# A nanobody interface with the YafQ family toxin

The target was a bacterial YafQ family toxin from a type II toxin-antitoxin system.

Target sequence: MYKIKILKGYKKQYKKLSVDNQMLVDNIVQKLANNERLEEKYQDHKLKGEYKDFRECHIKPDLLLVYQKQENLLILTCVSVGSHSDLFG

Starting nanobody, numbered sequentially along the chain: QVQLQESGGGLVQPGGSLRLSCAASGFVYVVFYLSWVRQAPGEGREWVSRINSNEGETYYADSVKGRFTIARDNVKNTLYLLMDSLKSDDTAVYYCARGLMDEEDIDDYDYWGQGTQVTVSS

This is the structural model for those sequences.
């Protein structure tokens, strides 16, 4: 449904993940691209401030996905993925 | 474990047809794509074709356009290469290989199958 794009930073971070974590992330990305609502445990929410057009969800307690949906273009952009320190440190 | 296994190669006369298959496991098709790459004896590897999973857009090297068709079966996690109007120049070992979306350099592909031999001779 949504076309998936990945950013250069996401690609680097994704390559560092274990195979199991890559699969967990990709399953969530696939659900988002199909416009499925995520379960509450993933804590999917909008980011604040300068990142207000981005969303974040928690694949695992310390495995975060930052993404953007552009509904008018039907584009899902994978912005970054990794631990809290990987994203914000 | 990521695994890629090609099959369907063989000996065929010029003008003939073959269908290659690549069975893939150990990953999902979200940000990884499979490509066909071939290597003729004594030569470097040549990219042949790729399919973008989200949109089904297909890409082909100029040397195979109009003769080869790439297709993917999402249920079986299997990639196909339908080869028509085969020529002696198509003789090569054909590999399927995995890369991330937007990786254009085959040197950056991270998993490769063992290959399947295609021989086109009269």
């Amino acid at each position: 449904m949504y076309k998936i794009k990945i950013l250069k930073g996401y690609k680097k971070q994704y390559k560092k993940l274990s195979v199991d974590n890559q699969m967990l992330v990709d399953n969530i990305v696939q659900k988002l691209a199909n416009n499925e609502r995520l379960e509450e445990k993933y804590q999917d929410h909008k980011l604040k401030g300068e990142y207000k057009d981005f969303r974040e969800c928690h694949i695992k307690p310390d495995l975060l996905l930052v993404y953007q949906k552009q509904e008018n273009l039907l584009i899902l952009t994978c912005v970054s993925v990794g631990s809290h320190s990987d994203l914000f440190g | 474990q990521v695994q890629l296994q090609e099959s369907g190669g063989g000996l065929v006369q010029p003008g003939g047809s073959l269908r290659l298959s690549c069975a893939a496991s150990g990953f999902v098709y979200v940000v990884f794509y499979l490509s066909w790459v071939r290597q003729a004896p004594g030569e470097g590897r040549e990219w042949v074709s790729r399919i973008n999973s989200n949109e089904g857009e297909t890409y082909y090297a100029d040397s195979v356009k109009g003769r080869f068709t790439i297709a993917r079966d999402n249920v079986k996690n299997t990639l196909y290469l339908l080869m028509d109007s085969l020529k002696s120049d198509d003789t090569a070992v054909y590999y399927c290989a995995r890369g991330l979306m937007d990786e254009e350099d085959i040197d950056d592909y991270d998993y490769w199958g063992q290959g399947t031999q295609v021989t086109v001779s009269s």

All structures and changes in binding were predicted by computation, and none was checked by experiment.

## CDR3 near target I6 and K11

Round 1 made the edit D102G in the binder's CDR3, where the aspartate had only grazed target I6 and K11. The edit was predicted to strengthen binding greatly, and the variant became the parent, the design on which further edits were made.

G102 had no lasting contact with the target, but binder N54 gained packing against target K3 and a hydrogen bond to the backbone of I4. Binder E57 replaced E55 as the salt-bridge partner of target K3, while binder E103 lost its bridge to target K15. Glycine's flexibility may have relaxed CDR3 and let the whole nanobody settle differently.

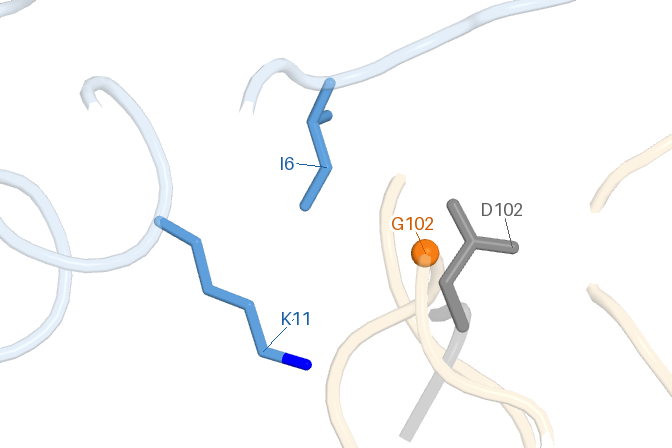
D102G near target I6 and K11, with the old side chain in gray, the new residue in orange and target residues in blue. The close-ups each come from a single predicted structure, whose polar contacts are dashed; the text follows the consensus of the predictions, so the two can differ.

## CDR1 along the target helices

In round 2, F32M replaced a CDR1 ring that rested against target Y14. The variant was expected to be a much weaker binder than the parent. It could not be placed reliably on the target, so its contacts were unknown. A flexible methionine was probably a poor substitute for a flat ring beside the tyrosine.

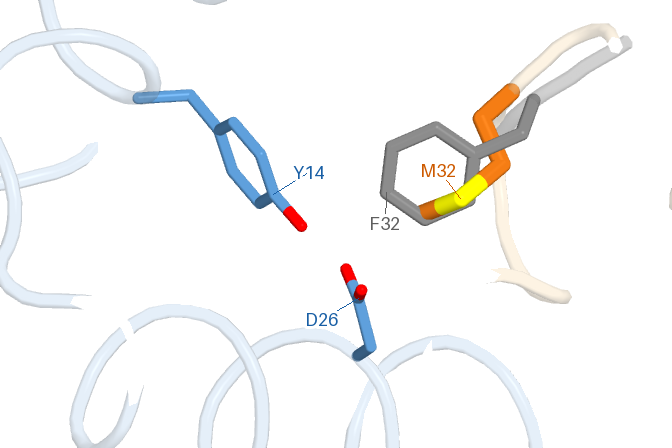
F32M with target Y14 and D26.

Round 3 tested F27Y, adding a hydroxyl to a binder ring that lightly brushed target M23. This was predicted to impair binding severely, and no dependable complex emerged. So faint a contact did not explain the loss, though the phenylalanine may have helped to shape CDR1.

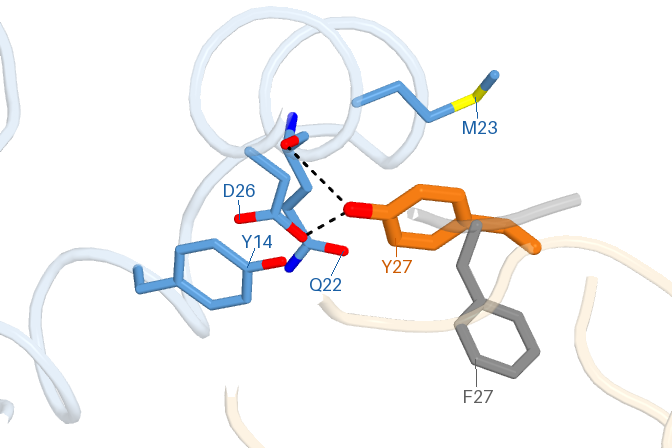
F27Y with target Y14, Q22, M23 and D26.

The neighboring binder glycine, in marginal contact with target V19 and M23, was changed by G26S in round 4. Binding was predicted to diminish sharply. The bound arrangement was uncertain, but glycine allows backbone angles that other residues adopt with difficulty, and the loop may have needed that freedom.

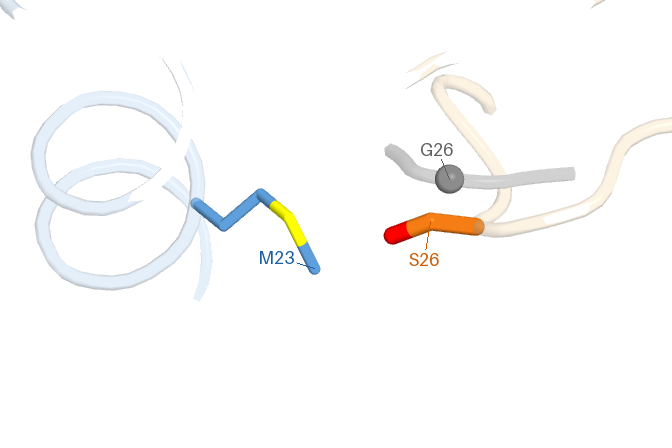
G26S beside target M23.

## The target strand and the helical lysines

Round 5 combined N54R/D108P. In CDR2, N54 had lain against target K3 and I4 and hydrogen-bonded to the I4 backbone, while D108 in CDR3 had formed salt bridges with target K11 and K15. Together the edits were predicted to weaken binding greatly.

No trustworthy pose was obtained. Arginine would bring positive charge near target K3, and proline would remove a partner for the helical lysines while constraining CDR3. Either edit, or both, could have been responsible.

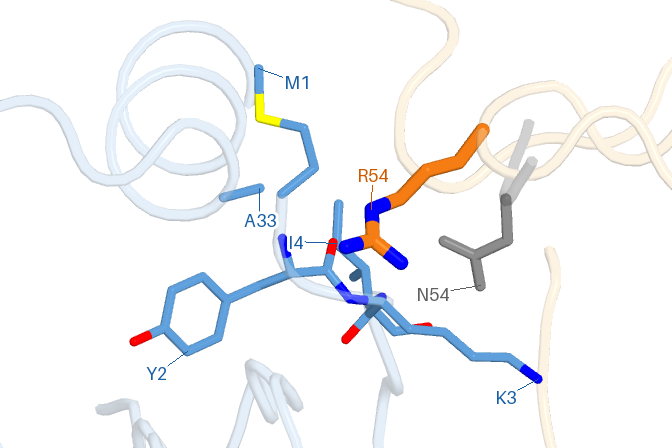
N54R, with the variant laid onto the parent's pose, near target M1, Y2, K3, I4 and A33.

## CDR1 against target D26 to Q30

V28Q, in round 6, altered a binder valine that leaned on target D26. A far weaker binder was expected, and its position on the target was unresolved. Although the target aspartate is charged, a compact nonpolar side chain may have fitted against this helix better than a longer, polar one.

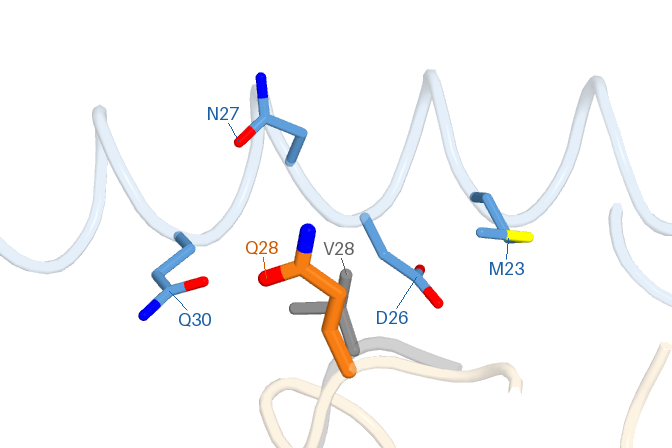
V28Q with target M23, D26, N27 and Q30.

Round 7 introduced V30T where the binder valine nestled against target D26, V29 and Q30. Threonine has nearly the same shape, and the exchange was predicted to impair binding markedly.

T30 formed a hydrogen bond to target Q30. Binder V28 and V31 gained contacts with target N27 and D26, respectively, and binder N54 bonded to the backbone of target Y2. However, binder V31 left target I6 and Y14, and binder F32 also lost Y14. The added polar contacts apparently did not repay the lost hydrophobic packing.

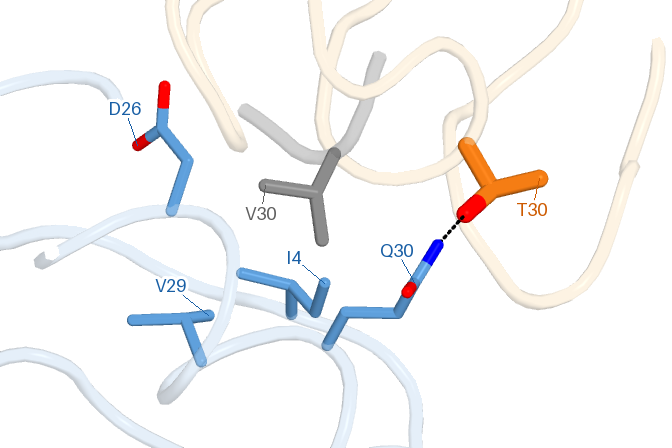
V30T with target I4, D26, V29 and Q30.

## The loops around target Y14 and I4

Round 8 paired F27W/L100W. Binder F27 had only skimmed target M23, whereas L100 in CDR3 had sat against target K11, Y14 and K15. The pair was predicted to diminish binding greatly.

W27 made no persistent contact, and W100 kept the leucine's partners while adding target I6. The nanobody shifted, and its N54 lost both the packing on target K3 and the bond to the I4 backbone. Binder E103 took over from D108 in pairing with target K11. The extra bulk may have displaced CDR2, though neither tryptophan could be blamed individually.

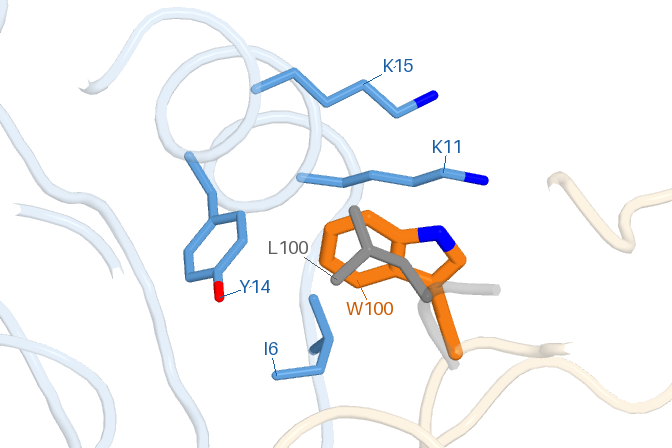
L100W with target I6, K11, Y14 and K15.

In round 9, G26N revisited the binder glycine at the fringe of target V19 and M23. This variant was expected to be a much weaker binder and had no well-defined placement. Asparagine often tolerates glycine-like backbone angles, so its failure alongside serine suggested either a strict conformational need or too little room for a side chain.

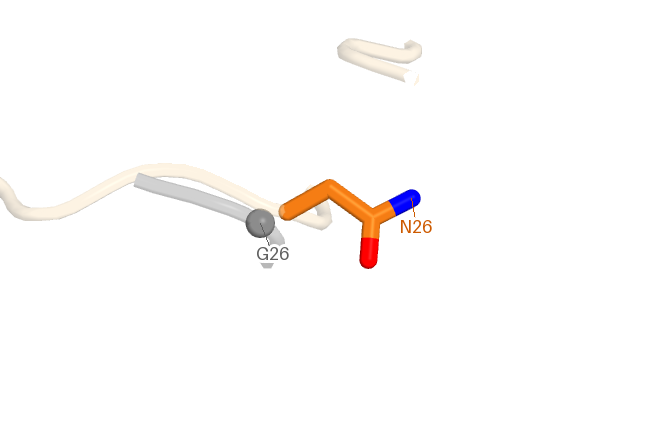
G26N, with no target residue close enough to be drawn.

Round 10 made the edit V30W, enlarging the binder side chain that met target D26, V29 and Q30. It was predicted to weaken binding severely. No reliable complex was available to inspect, but the indole was probably too large for the site. Taken with V30T, the result suggested that this position needed both small size and nonpolar character.

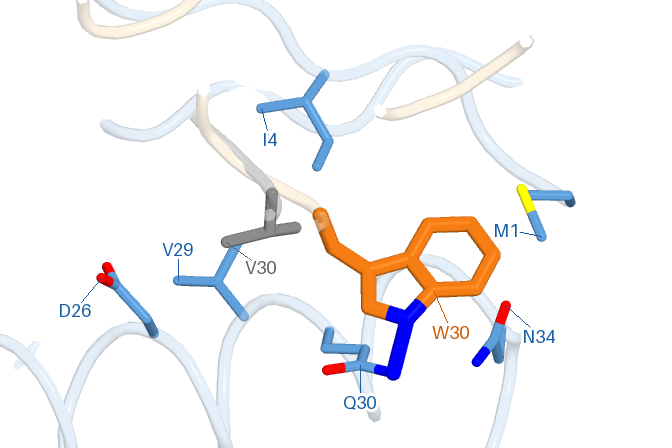
V30W among target I4, D26, V29, Q30 and N34.

Y29F/N54F followed in round 11. Binder Y29 had no stable target contact, while N54 touched target K3 and I4 and bonded to the I4 backbone. The combination was predicted to impair binding heavily.

In a shifted pose, F29 remained out of contact, and F54 lay against target M1, I4 and A33 without the hydrogen bond. Binder V30 lost target D26 and V29, binder V31 traded target I6 for I4 and D26, and binder V28 reached target N27. Losing a polar anchor on the strand may have let CDR1 slide, although an effect of Y29F could not be excluded.

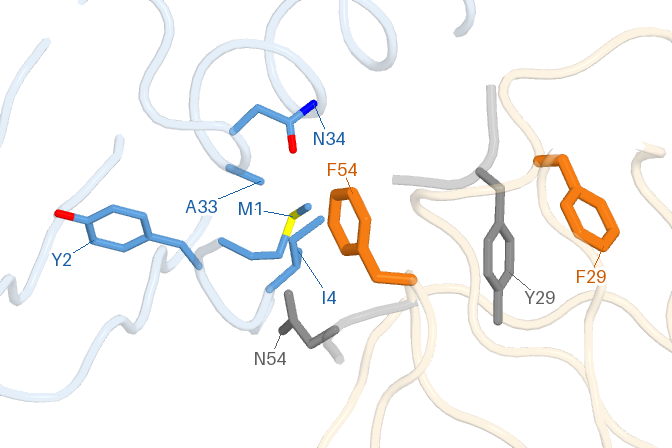
Y29F/N54F, with the parent laid onto the new pose, near target M1, Y2, I4, A33 and N34.

Round 12 tested L100Y alone, at the binder leucine lodged against target K11, Y14 and K15. Binding was predicted to weaken greatly, and the model gave no convincing pose. Leucine probably suited the surface formed by the target's tyrosine ring and the hydrocarbon stems of its lysines better than a longer, rigid aromatic group did.

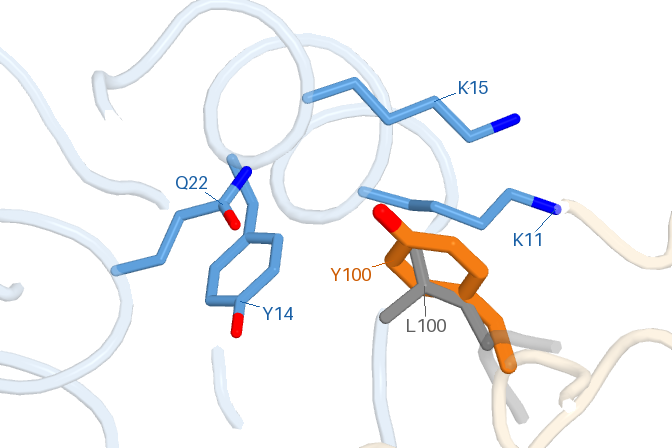
L100Y with target K11, Y14, K15 and Q22.

## The patch formed by target I4, I6 and Y14

Round 13 joined F32H/M101L. Binder F32 had rested on target Y14, and binder M101 on target I4. The edits were predicted to improve binding, and both were carried forward in the new parent.

H32 made a hydrogen bond to target Y14, while L101 settled against target I6. Histidine retains a flat ring and adds polar nitrogens, a combination that the methionine of round 2 lacked. Leucine may have covered the hydrophobic strand with less loss of flexibility than M101. The gain could be assigned only to the pair.

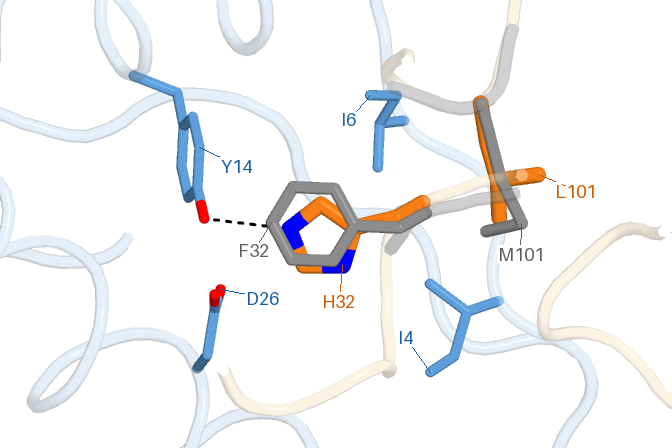
F32H/M101L with target I4, I6, Y14 and D26.

In round 14, V31K/L100W changed the binder valine touching target I6 and Y14 and the leucine touching target K11, Y14 and K15. The result was expected to be a far weaker binder, with no credible bound geometry. Lysine would put a charge on a hydrophobic patch, and tryptophan might crowd the helix. Their effects were not separated, but every variant with an aromatic residue at binder position 100 had fared poorly.

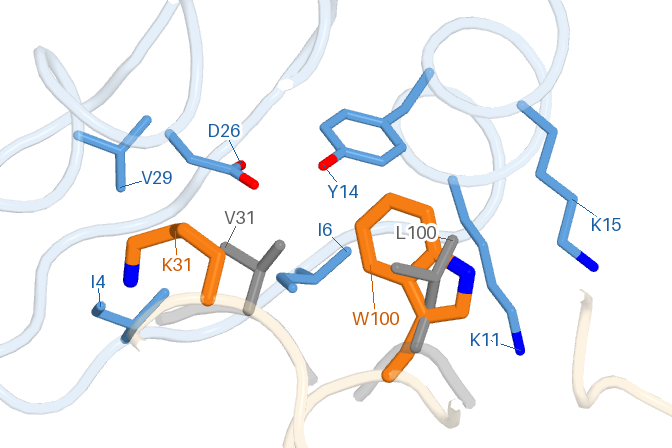
V31K/L100W with target I4, I6, K11, Y14, K15, D26 and V29.

Round 15 lengthened the same binder valine, seated on target I6 and Y14, through V31L. The added carbon was predicted to diminish binding steeply.

L31 reached target I4, I6, Y10, Y14 and V29, while binder D108 lost its salt bridge to target K11. Touching more of the target did not mean fitting it better. The leucine may have overfilled the space between strand and helices, although the contacts alone did not account for so large a loss.

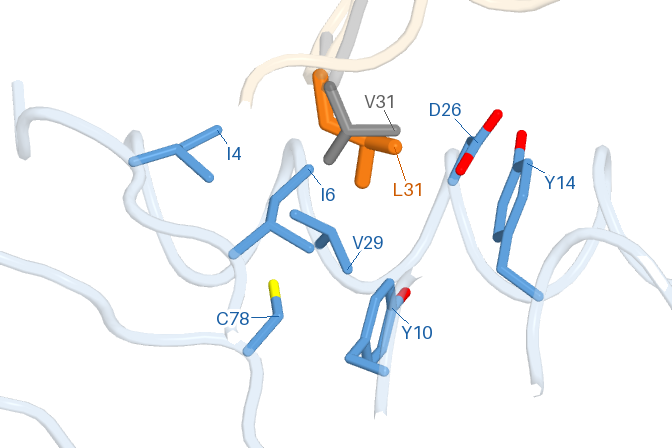
V31L among target I4, I6, Y10, Y14 and V29.

H32F/L101V, in round 16, restored the binder phenylalanine where histidine had bonded to target Y14, and shortened the leucine lying on target I6. These edits were predicted to impair binding severely.

F32 only brushed target Y14 and D26, and V101 scarcely reached target I4 and I6. Binder V31 exchanged target Y14 for V29, and binder V30 and N54 lost their packing on target D26 and K3, respectively. Binder E103 gained contact with target K11 and a salt bridge to K15. The center of the interface seemed to have loosened, with each edit's share unknown.

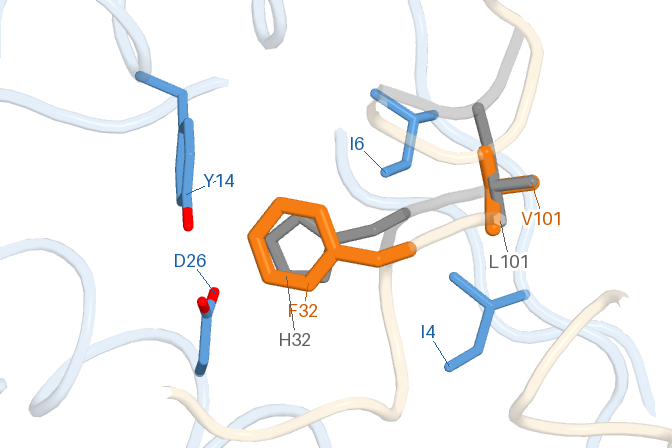
H32F/L101V with target I4, I6, Y14 and D26.

Round 17 placed a ring at the binder's contact with target I6 through L101F. The variant was expected to be a much weaker binder and could not be positioned with any certainty. Since both methionine and leucine had been accommodated here, the breadth and rigidity of phenylalanine were the likely obstacles.

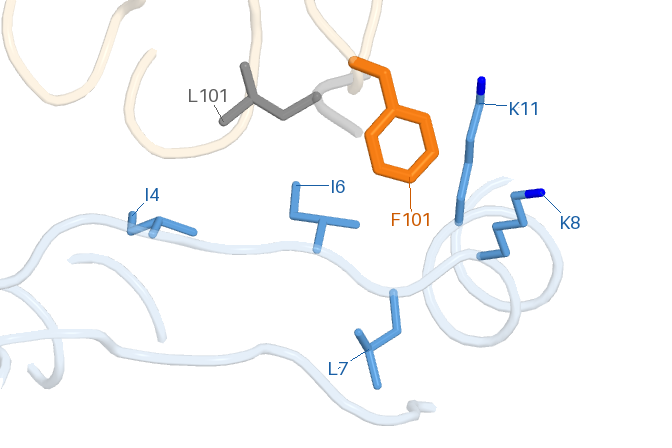
L101F with target I4, I6, L7, K8 and K11.

## The end of CDR1 and the CDR3 backbone

Round 18 made the edit Y33T at a CDR1 tyrosine that had no sustained contact with the target. It was predicted to boost binding, and the variant became the parent.

T33 likewise stayed off the target, and the contact changes appeared in CDR3. Binder L100 gained target I6, and binder L101 gained target I4 along with a hydrogen bond from its own backbone to target K11. Binder D108 gave up its salt bridges to target K11 and K15. The smaller residue may have acted indirectly, giving CDR3 room to lie closer to the hydrophobic patch.

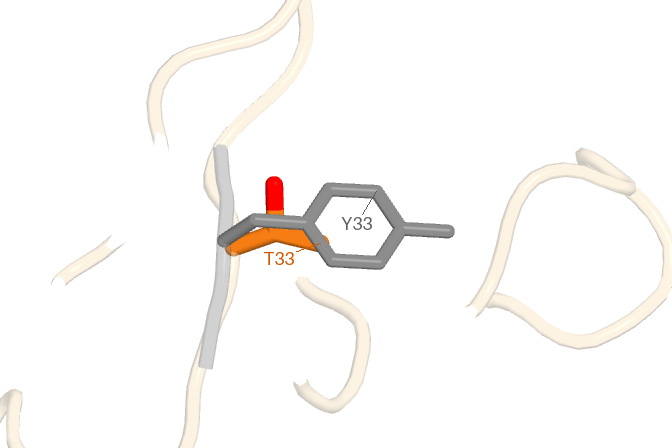
Y33T, with no target residue near enough to be shown.

In round 19, L101P replaced the binder leucine that covered target I4 and I6 and bonded through its backbone to target K11. Proline was predicted to weaken binding greatly.

P101 still touched both isoleucines, but the hydrogen bond was gone. Binder V30 lost target D26 and V29, binder V31 moved from target I6 to D26 and Q30, and binder V28 also met target Q30. Proline's constrained backbone probably reshaped CDR3, with effects that spread to CDR1.

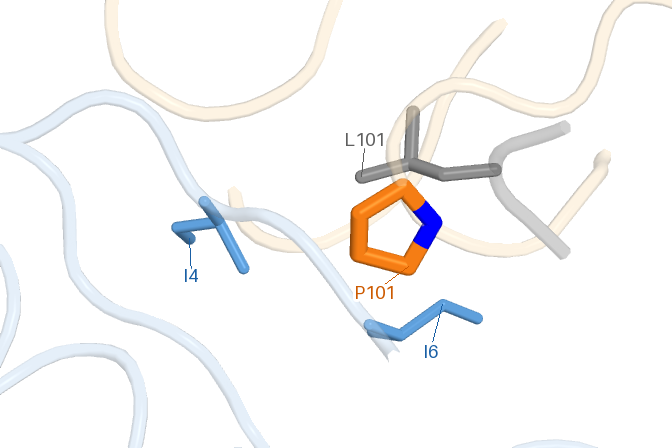
L101P with target I4 and I6.

## The interface as a whole

The best design was the parent from round 18, carrying F32H/Y33T/M101L/D102G. It was expected to be a far stronger binder than the starting nanobody, and its interface was modelled with confidence.

Final sequence: QVQLQESGGGLVQPGGSLRLSCAASGFVYVVHTLSWVRQAPGEGREWVSRINSNEGETYYADSVKGRFTIARDNVKNTLYLLMDSLKSDDTAVYYCARGLLGEEDIDDYDYWGQGTQVTVSS

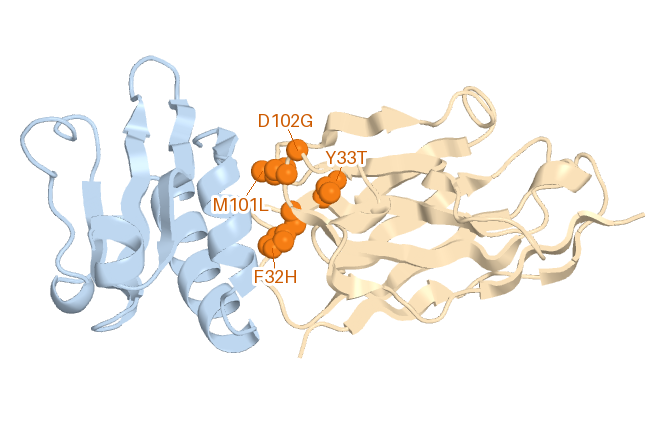
The whole final complex, with the target in pale blue, the binder in pale orange and side chains that differ from the start as orange spheres.

The predictions favored closely sized aliphatic side chains at the center of the interface. Binder V31, L100 and L101 covered the patch around target I4, I6 and Y14, while binder V28 and V30 followed the helix bearing target D26, V29 and Q30. A ring was preferred at binder position 32, where histidine, introduced together with L101, ended up hydrogen-bonded to target Y14 and D26.

Around this center, the favored design used polar side chains. Binder N54 bonded to the backbone of target I4, and binder E57 and E103 paired with target K3 and K15, respectively. Individual salt bridges came and went even in improved variants, so they appeared less decisive than the packing. Residues with little or no target contact also mattered, with the predictions favoring glycine at binder positions 26 and 102, phenylalanine at 27 and threonine at 33.

The predictions disfavored polar replacements at binder positions 28 and 30, added bulk at 30 and 31, aromatic rings at 100 and 101, and proline at 101. Replacing binder N54 also looked unfavorable, though it was tested only in paired edits. Overall, they favored a snug hydrophobic fit with well-placed hydrogen bonds over larger side chains that merely touched more of the target.